# Designing a minibinder against bacterial hemerythrin

The target was a bacterial hemerythrin.

Target sequence: MKTEFFPWKEEYSVKVKEIDDQHKVLIKLLNKLYDAFMKKEHSTIIGDIIQELTDYASYHFGTEEKYFKRFNYKESEKHLSEHKIFTEKVNEFKKEYEKNKSALTFTIINFLRDWLKNHILISDKKYSDFFAQNGIK

Starting binder sequence: SEDFDRALEFAERAERVVLPEEDKEFLKDAAALLLEVLQSDDPRPLMRRLVRLIRENRGKADRVIDRIMSSDDRELRRKGRYFVRYIRRNQ

Folding the sequences together gives this model.
Amino acid sequence: MKTEFFPWKEEYSVKVKEIDDQHKVLIKLLNKLYDAFMKKEHSTIIGDIIQELTDYASYHFGTEEKYFKRFNYKESEKHLSEHKIFTEKVNEFKKEYEKNKSALTFTIINFLRDWLKNHILISDKKYSDFFAQNGIK
Amino acid sequence: SEDFDRALEFAERAERVVLPEEDKEFLKDAAALLLEVLQSDDPRPLMRRLVRLIRENRGKADRVIDRIMSSDDRELRRKGRYFVRYIRRNQ
């Protein structure tokens, strides 16, 4: 048994099953990217994982944005700006990787993990109580 | 673990050091093996591979260690010393 690069922890839960499940998928994709990087997998395999991560992040952000609209979450604009910044950064990385397979580095891998962890623990946790008050689970 | 996260930060900081391409590749390979050691429930075979990699690339290892210890990055130097000792202690 080996230590995961980014293990799921119960402290990451925002008490909404759909959102927690999607966070687990994002974490799983990030672990998949790390494992592929460490195994020096072919650039096609790594490129597919980057695409899958990008697509799923977009899908996940869309889910949160639908909840924000539906329940008029007052901090939604700040949250959406974080989504925009991340999406732009990941798209820039994806373009760089398409041009140069050496663009996948420990720096970018750590950035993705730290960003996602902090986004969940700080920004997503802020809506947890609000969603619970509105009966979302 | 604490050592795994420390090694990740070490690897990230070490990527910024200016090195010849072959020394940079050695450092990348050594860092990856160190991370595998720290992730493993049975690290001994992986540690032996890491020690062999260093031994077979003594010139690159010496140059890389020297550049890390000469870095302006205090945290890189501190983490570098930590992992050099870690590897020596666990041979």
């Amino acid at each position: 048994m080996k230590t995961e690069f980014f293990p799921w922890k119960e402290e990451y839960s925002v008490k909404v099953k759909e959102i927690d499940d999607q966070h687990k998928v994002l974490i799983k994709l990030l672990n998949k990217l790390y494992d592929a990087f460490m195994k020096k997998e072919h650039s096609t395999i790594i490129g597919d994982i980057i695409q899958e991560l990008t697509d799923y992040a977009s899908y996940h952000f869309g889910t949160e944005e639908k909840y924000f609209k539906r329940f008029n979450y007052k901090e939604s604009e700040k949250h959406l700006s974080e989504h925009k910044i991340f999406t732009e950064k990941v798209n820039e990385f994806k373009k760089e990787y398409e041009k140069n397979k050496s663009a996948l580095t420990f720096t970018i891998i750590n950035f993705l993990r730290d960003w996602l962890k902090n986004h969940i623990l700080i920004s997503d946790k802020k809506y947890s109580d609000f969603f619970a008050q509105n009966g979302i689970k | 673990s604490e050592d795994f996260d420390r090694a990740l930060e070490f690897a990230e900081r070490a990527e910024r050091v200016v090195l010849p391409e072959e020394d940079k590749e050695f450092l990348k390979d050594a860092a990856a093996l160190l991370l595998e050691v720290l992730q493993s429930d049975d690290p001994r075979p992986l540690m032996r591979r890491l020690v062999r990699l260093i031994r077979e690339n003594r010139g690159k290892a010496d140059r890389v260690i020297d550049r890390i210890m000469s870095s302006d990055d205090r945290e890189l130097r501190r983490k570098g010393r930590y992992f050099v000792r870690y590897i020596r202690r666990n041979q």

All structures and binding outcomes here were computed, not measured.

## Binder helix 2 and the target's surface

The first candidate carried Gln39Trp. In the starting design, which served as the initial reference, binder Gln39 touched the target's Thr3 and Tyr34, hydrogen bonding to Tyr34 and to the Thr3 backbone. The predictions suggested that Gln39Trp might render the binder far less potent. No reliable complex emerged, perhaps because a bulky indole could not reproduce the glutamine's polar contacts.

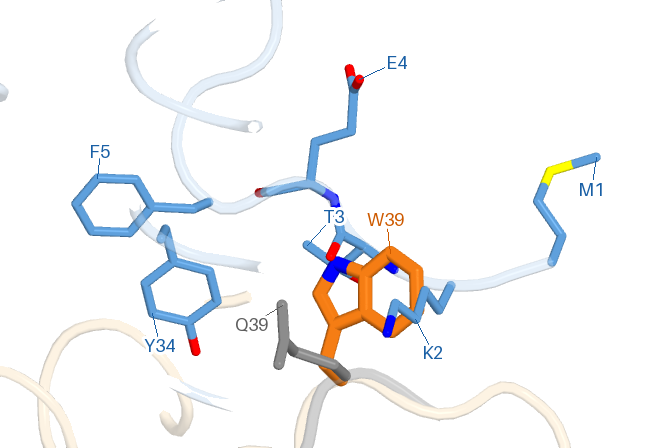
Gln39Trp overlaid on the reference pose near target Thr3 and Tyr34, with the old side chain gray, the new one orange and target residues blue. Throughout, dashed lines are the polar contacts of just the one model drawn; the description keeps to bonds found in a majority of the models.

Glu36Ile replaced a residue that only grazed the target's Met38. Bearing this edit, the binder was predicted to bind far less strongly, and its placement became uncertain. So faint a contact did not explain the loss, although β-branched isoleucine generally suits a helix less well than glutamate.

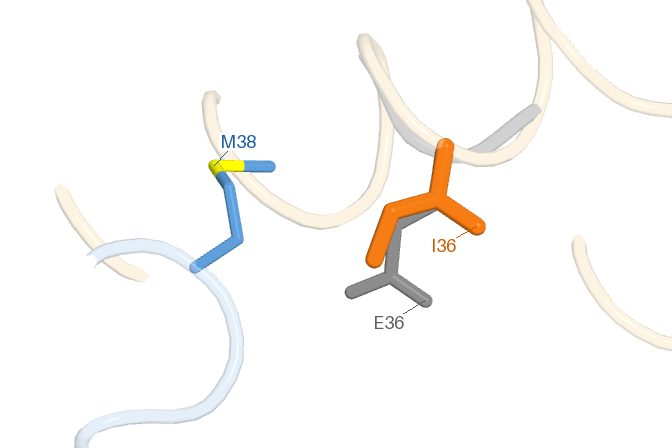
Glu36Ile overlaid on the reference pose beside target Met38.

Lys28Val shortened a side chain that lay against the target's Phe37. The computed outcome was a gain in binding, and this candidate became the reference. Val28 merely brushed target Phe106, but binder Ala31 now met that ring, Leu8 reached target Asn110, and Asp41 formed a backbone-to-backbone hydrogen bond with target Met1. Gln39 lost its packing against target Thr3. The benefit may have come from a small reseating of the binder.

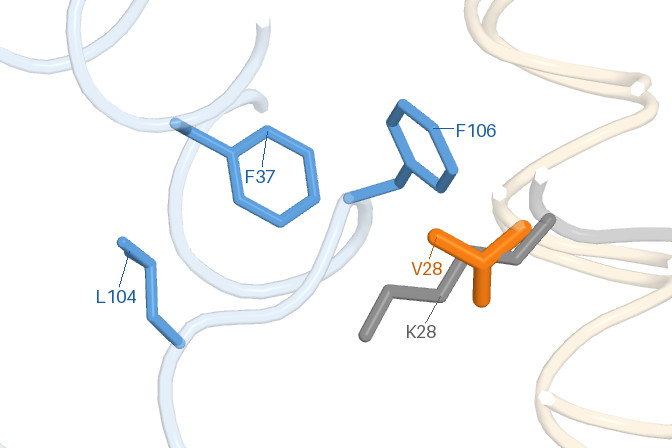
Lys28Val with target Phe37, Leu104 and Phe106.

## Around the target's Phe5, Met38 and Phe106

Phe4Gln altered helix 1, where the binder's ring rested against the target's Phe5. By prediction, the edit probably left the binder binding much less tightly. No dependable arrangement was found, suggesting that a polar amide was a poor substitute for an aromatic contact.

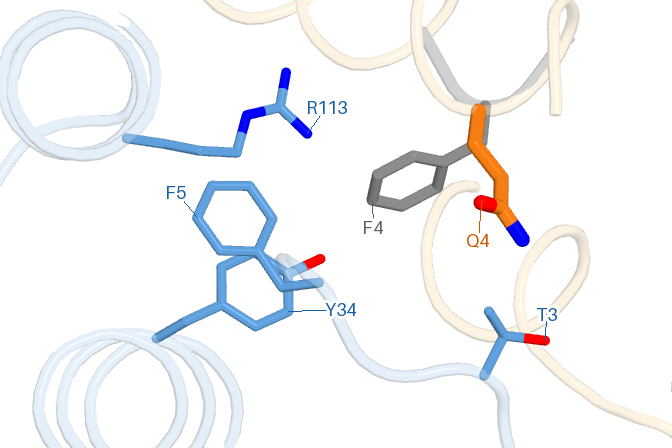
Phe4Gln with target Thr3, Phe5, Tyr34 and Arg113.

Next came Phe4Leu + Ala11Tyr + Asp41Tyr. The original residues contacted the target's Phe5, Phe106 and Met1, respectively. The modelling indicated that the combination might make the binder far less potent, and it yielded no credible complex. Loss of the ring at position 4 or crowding by either tyrosine could have been responsible, but the effects could not be separated.

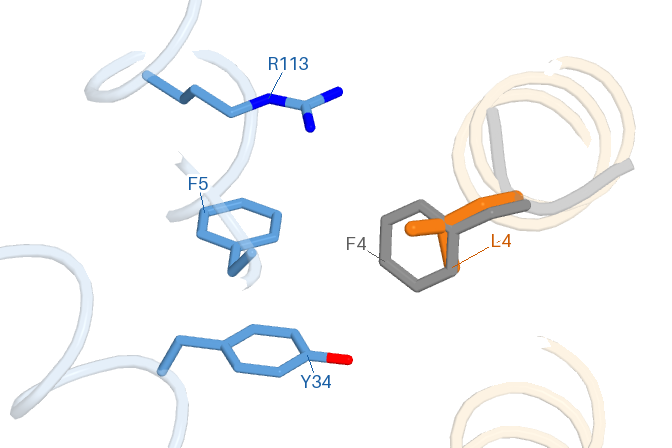
Phe4Leu overlaid on the reference pose near target Phe5, Tyr34 and Arg113.

Ala31Asp changed a helix 2 methyl group that touched the target's Phe106. With this edit, the binder was expected to bind much less strongly. It could not be docked with confidence, plausibly because a carboxylate beside a nonpolar ring gives up water without gaining a polar partner.

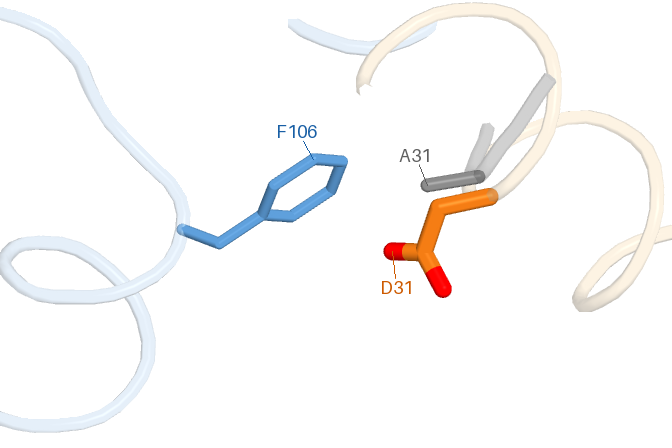
Ala31Asp overlaid on the reference pose beside target Phe106.

Glu36Asp kept the charge of the residue skimming the target's Met38 but removed a methylene. The predicted outcome was a loss of binding, milder than with isoleucine. Asp36 skimmed Met38 too, so contacts offered no explanation. Both replacements favor helices less than glutamate does, which may have mattered.

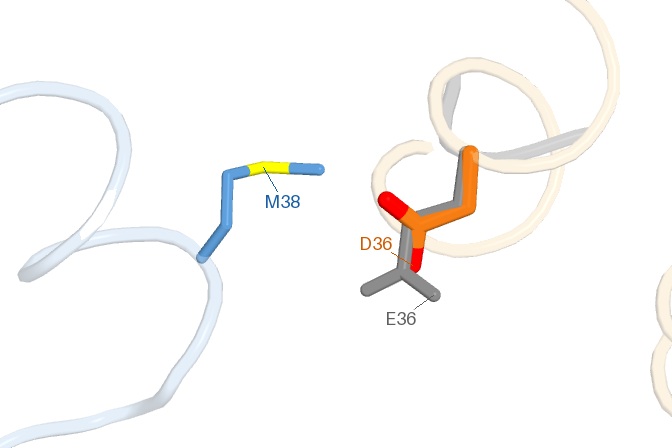
Glu36Asp beside target Met38.

Leu8Ala trimmed a helix 1 side chain that lay against the target's Phe5 and Asn110. The edit probably left the binder holding less tightly, according to the prediction. Ala8 made a backbone hydrogen bond to Asn110 but lost the packing with both residues, apparently a poor exchange.

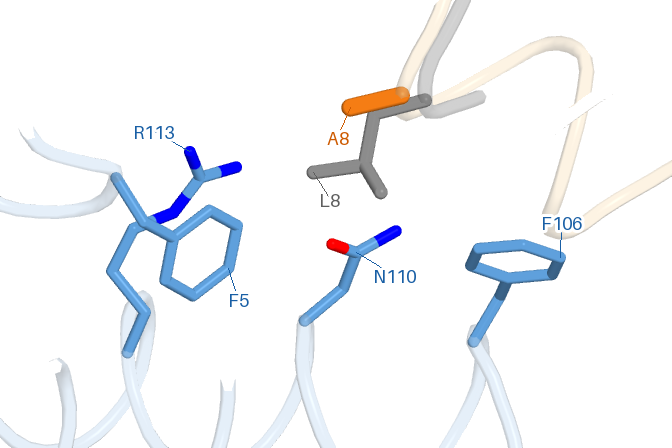
Leu8Ala with target Phe5, Phe106, Asn110 and Arg113.

## The middle of binder helix 2, and helix 5

One candidate combined Val28His + Ala31Phe + Asp42Asn. Val28 had brushed the target's Phe106, Ala31 had rested against it, and loop residue Asp42 had no persistent partner. The calculations suggested that these edits might render the binder more potent, and the candidate became the reference.

His28 lay against target Phe37 and Lys40 and hydrogen bonded to the Phe37 backbone. Phe31 met target Phe106, while Asn42 still had no lasting contact. Binder Leu8 lost target Asn110, and Gln39 lost target Tyr34. The new hydrogen bond and aromatic pairing were plausible contributors, but no edit was tested alone.

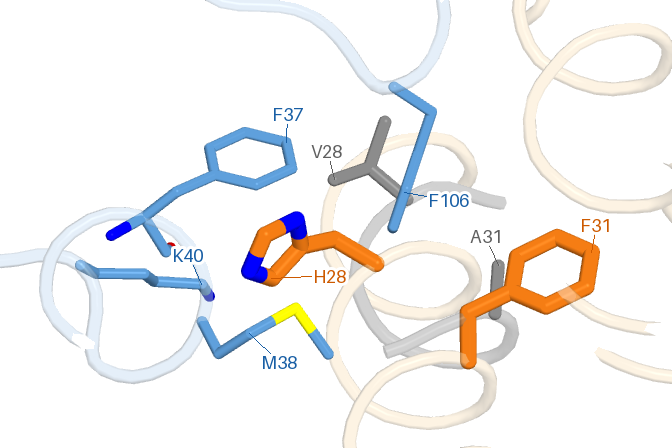
Val28His and Ala31Phe with target Phe37, Met38, Lys40 and Phe106.

Tyr86Phe removed a hydroxyl from a helix 5 residue that had no consistent contact with the target. Bearing it, the binder was predicted to bind with essentially unchanged strength, and the edit was not kept. Phe86 also stayed clear of the target, which likely explained the indifference.

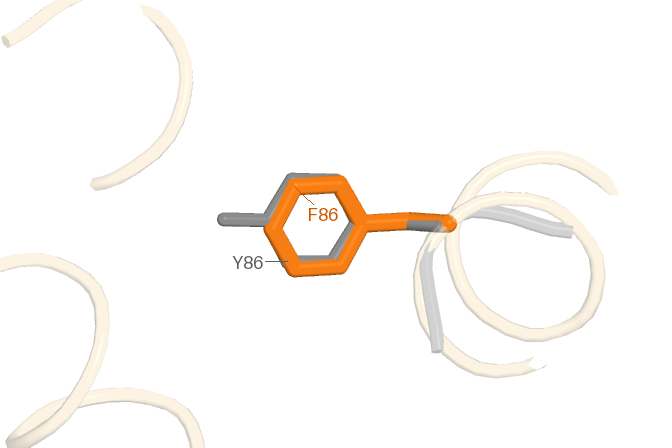
Tyr86Phe, with no target residue near enough to draw.

Ala32Met enlarged a residue that lightly touched the target's Met38. The modelled outcome was a loss of binding. Met32 reached target Phe37, Met38 and Lys40, and binder Phe4 and Leu8 gained contacts. However, His28 lost its hydrogen bond to the Phe37 backbone and its packing with Lys40. The longer side chain seemed to displace a useful neighbor, so more contact did not mean a better fit.

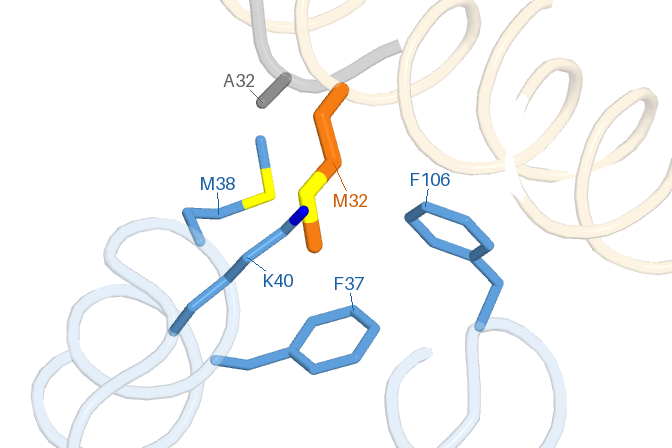
Ala32Met with target Phe37, Met38, Lys40 and Phe106.

## Polar contacts with the target's loops and helix ends

Glu15Ile changed a helix 1 residue that touched the target's Thr105 and Phe106. Its carboxylate hydrogen bonded to the backbones of target Phe106 and Thr107 and to the Thr107 side chain. In the prediction, the edit probably left the binder binding far less tightly. No trustworthy complex formed, presumably because isoleucine could accept none of those bonds.

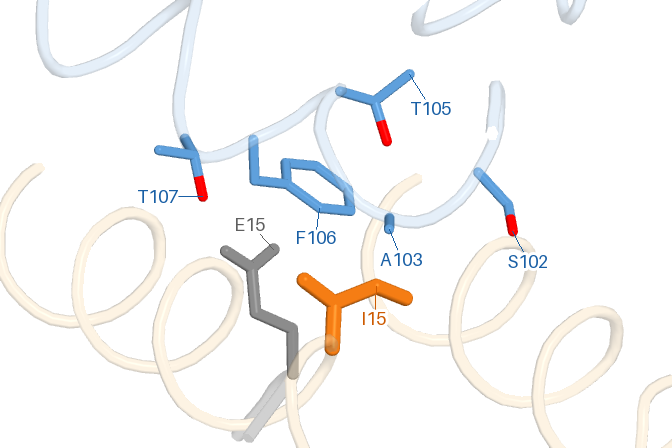
Glu15Ile with target Thr105, Phe106 and Thr107.

Glu15Tyr put an aromatic ring in place of the same carboxylate. The computation suggested that it might render the binder much less potent. Tyr15 touched target Phe106 but made none of the hydrogen bonds, and binder Leu8 gained contact with Phe106 while Phe31 lost it. Nonpolar contact apparently could not replace the polar anchor.

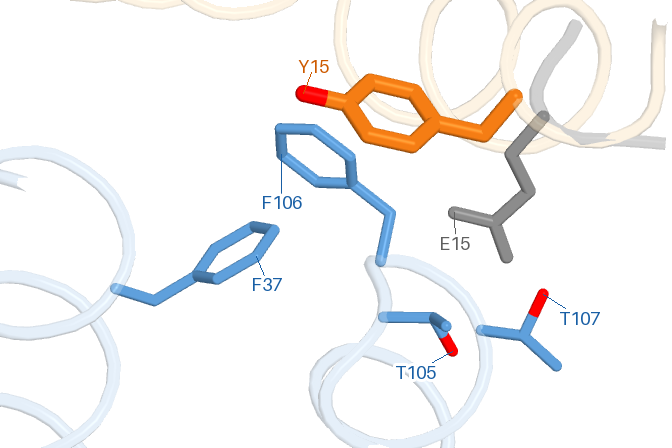
Glu15Tyr with target Phe37, Thr105, Phe106 and Thr107.

Gln39Ile replaced a residue that now lay against the target's Lys2 and bonded to the Thr3 backbone through both its side chain and its main chain. Carrying this edit, the binder was expected to bind far less strongly. Ile39 touched Lys2 and Thr3 without those hydrogen bonds. Binder Glu36 gained a salt bridge to target Lys2, and Leu8 and Glu12 packed against target Asn110, yet these did not compensate. As with tryptophan, the missing amide was the likely cause.

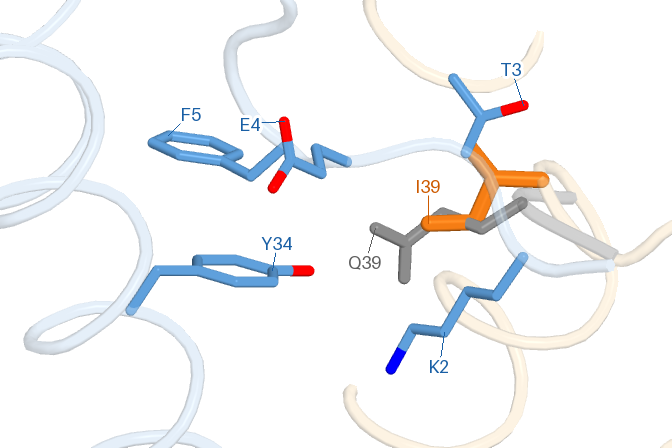
Gln39Ile with target Lys2, Thr3 and Tyr34.

Phe4Tyr + Glu15Lys + Ser40Asn altered the ring beside the target's Phe5, the carboxylate at its Phe106 and Thr107, and a loop serine that grazed its Met1 and Lys2. The predicted outcome was a large loss of binding, with no well-defined complex. Charge reversal at position 15 was a reasonable suspect given the earlier edits there, but its effect was not isolated.

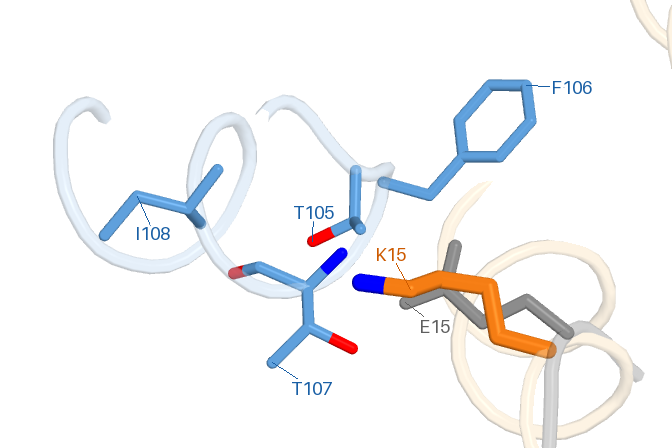
Glu15Lys overlaid on the reference pose near target Thr105, Phe106, Thr107 and Ile108.

Glu25Asp shortened a helix 2 residue that made only slight contact with the target's Lys40. The edit probably left the binder binding more tightly, as modelled, and this candidate became the reference. Asp25 formed a backbone hydrogen bond to Lys40, while binder Glu12 gained packing against target Phe106 and Asn110. A subtle shift in fit may have helped both helices.

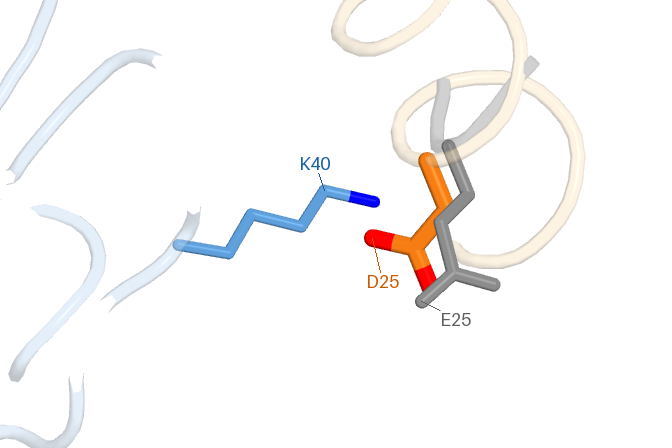
Glu25Asp beside target Lys40.

## The whole interface

The best design carried Glu25Asp + Lys28His + Ala31Phe + Asp42Asn. Its interface was modelled with confidence, and it was predicted to bind far better than the starting design.

Final binder sequence: SEDFDRALEFAERAERVVLPEEDKDFLHDAFALLLEVLQSDNPRPLMRRLVRLIRENRGKADRVIDRIMSSDDRELRRKGRYFVRYIRRNQ

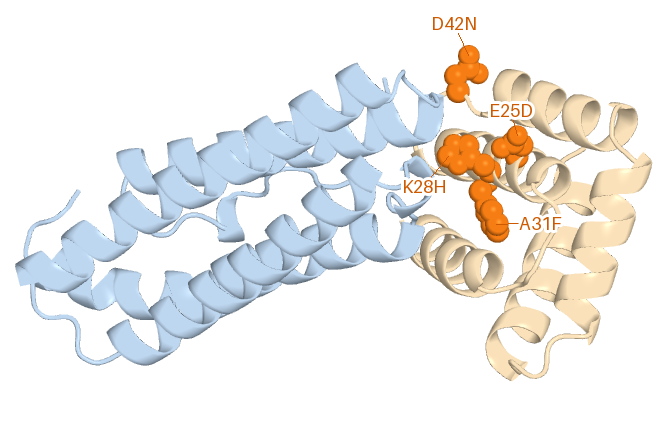
The final complex, with the target pale blue, the binder pale orange and side chains that differ from the start shown as orange spheres.

The predictions favored a nonpolar core held between polar anchors. Binder Ala11, Phe31 and Leu35 surrounded the target's Phe106, while Phe4 and Leu8 covered its Phe5. One anchor was the Glu15 carboxylate at target Phe106 and Thr107, and another was the Gln39 amide at the target's Thr3 backbone. Near target Phe37, Met38 and Lys40, the preferred arrangement had histidine at binder position 28, aspartate at 25 and a small alanine at 32. Glutamate was preferred at 36 despite its slight contact.

Salt bridges from binder Asp5 to target Arg113 and from Asp29 to target Lys40 persisted, as did the hydrogen bond from Glu12 to target Asn110, although none of these binder residues was varied. The predictions argued against hydrophobic replacements at binder positions 15 and 39, a polar amide at 4, a carboxylate at 31, a shortened side chain at 8 and added bulk at 32.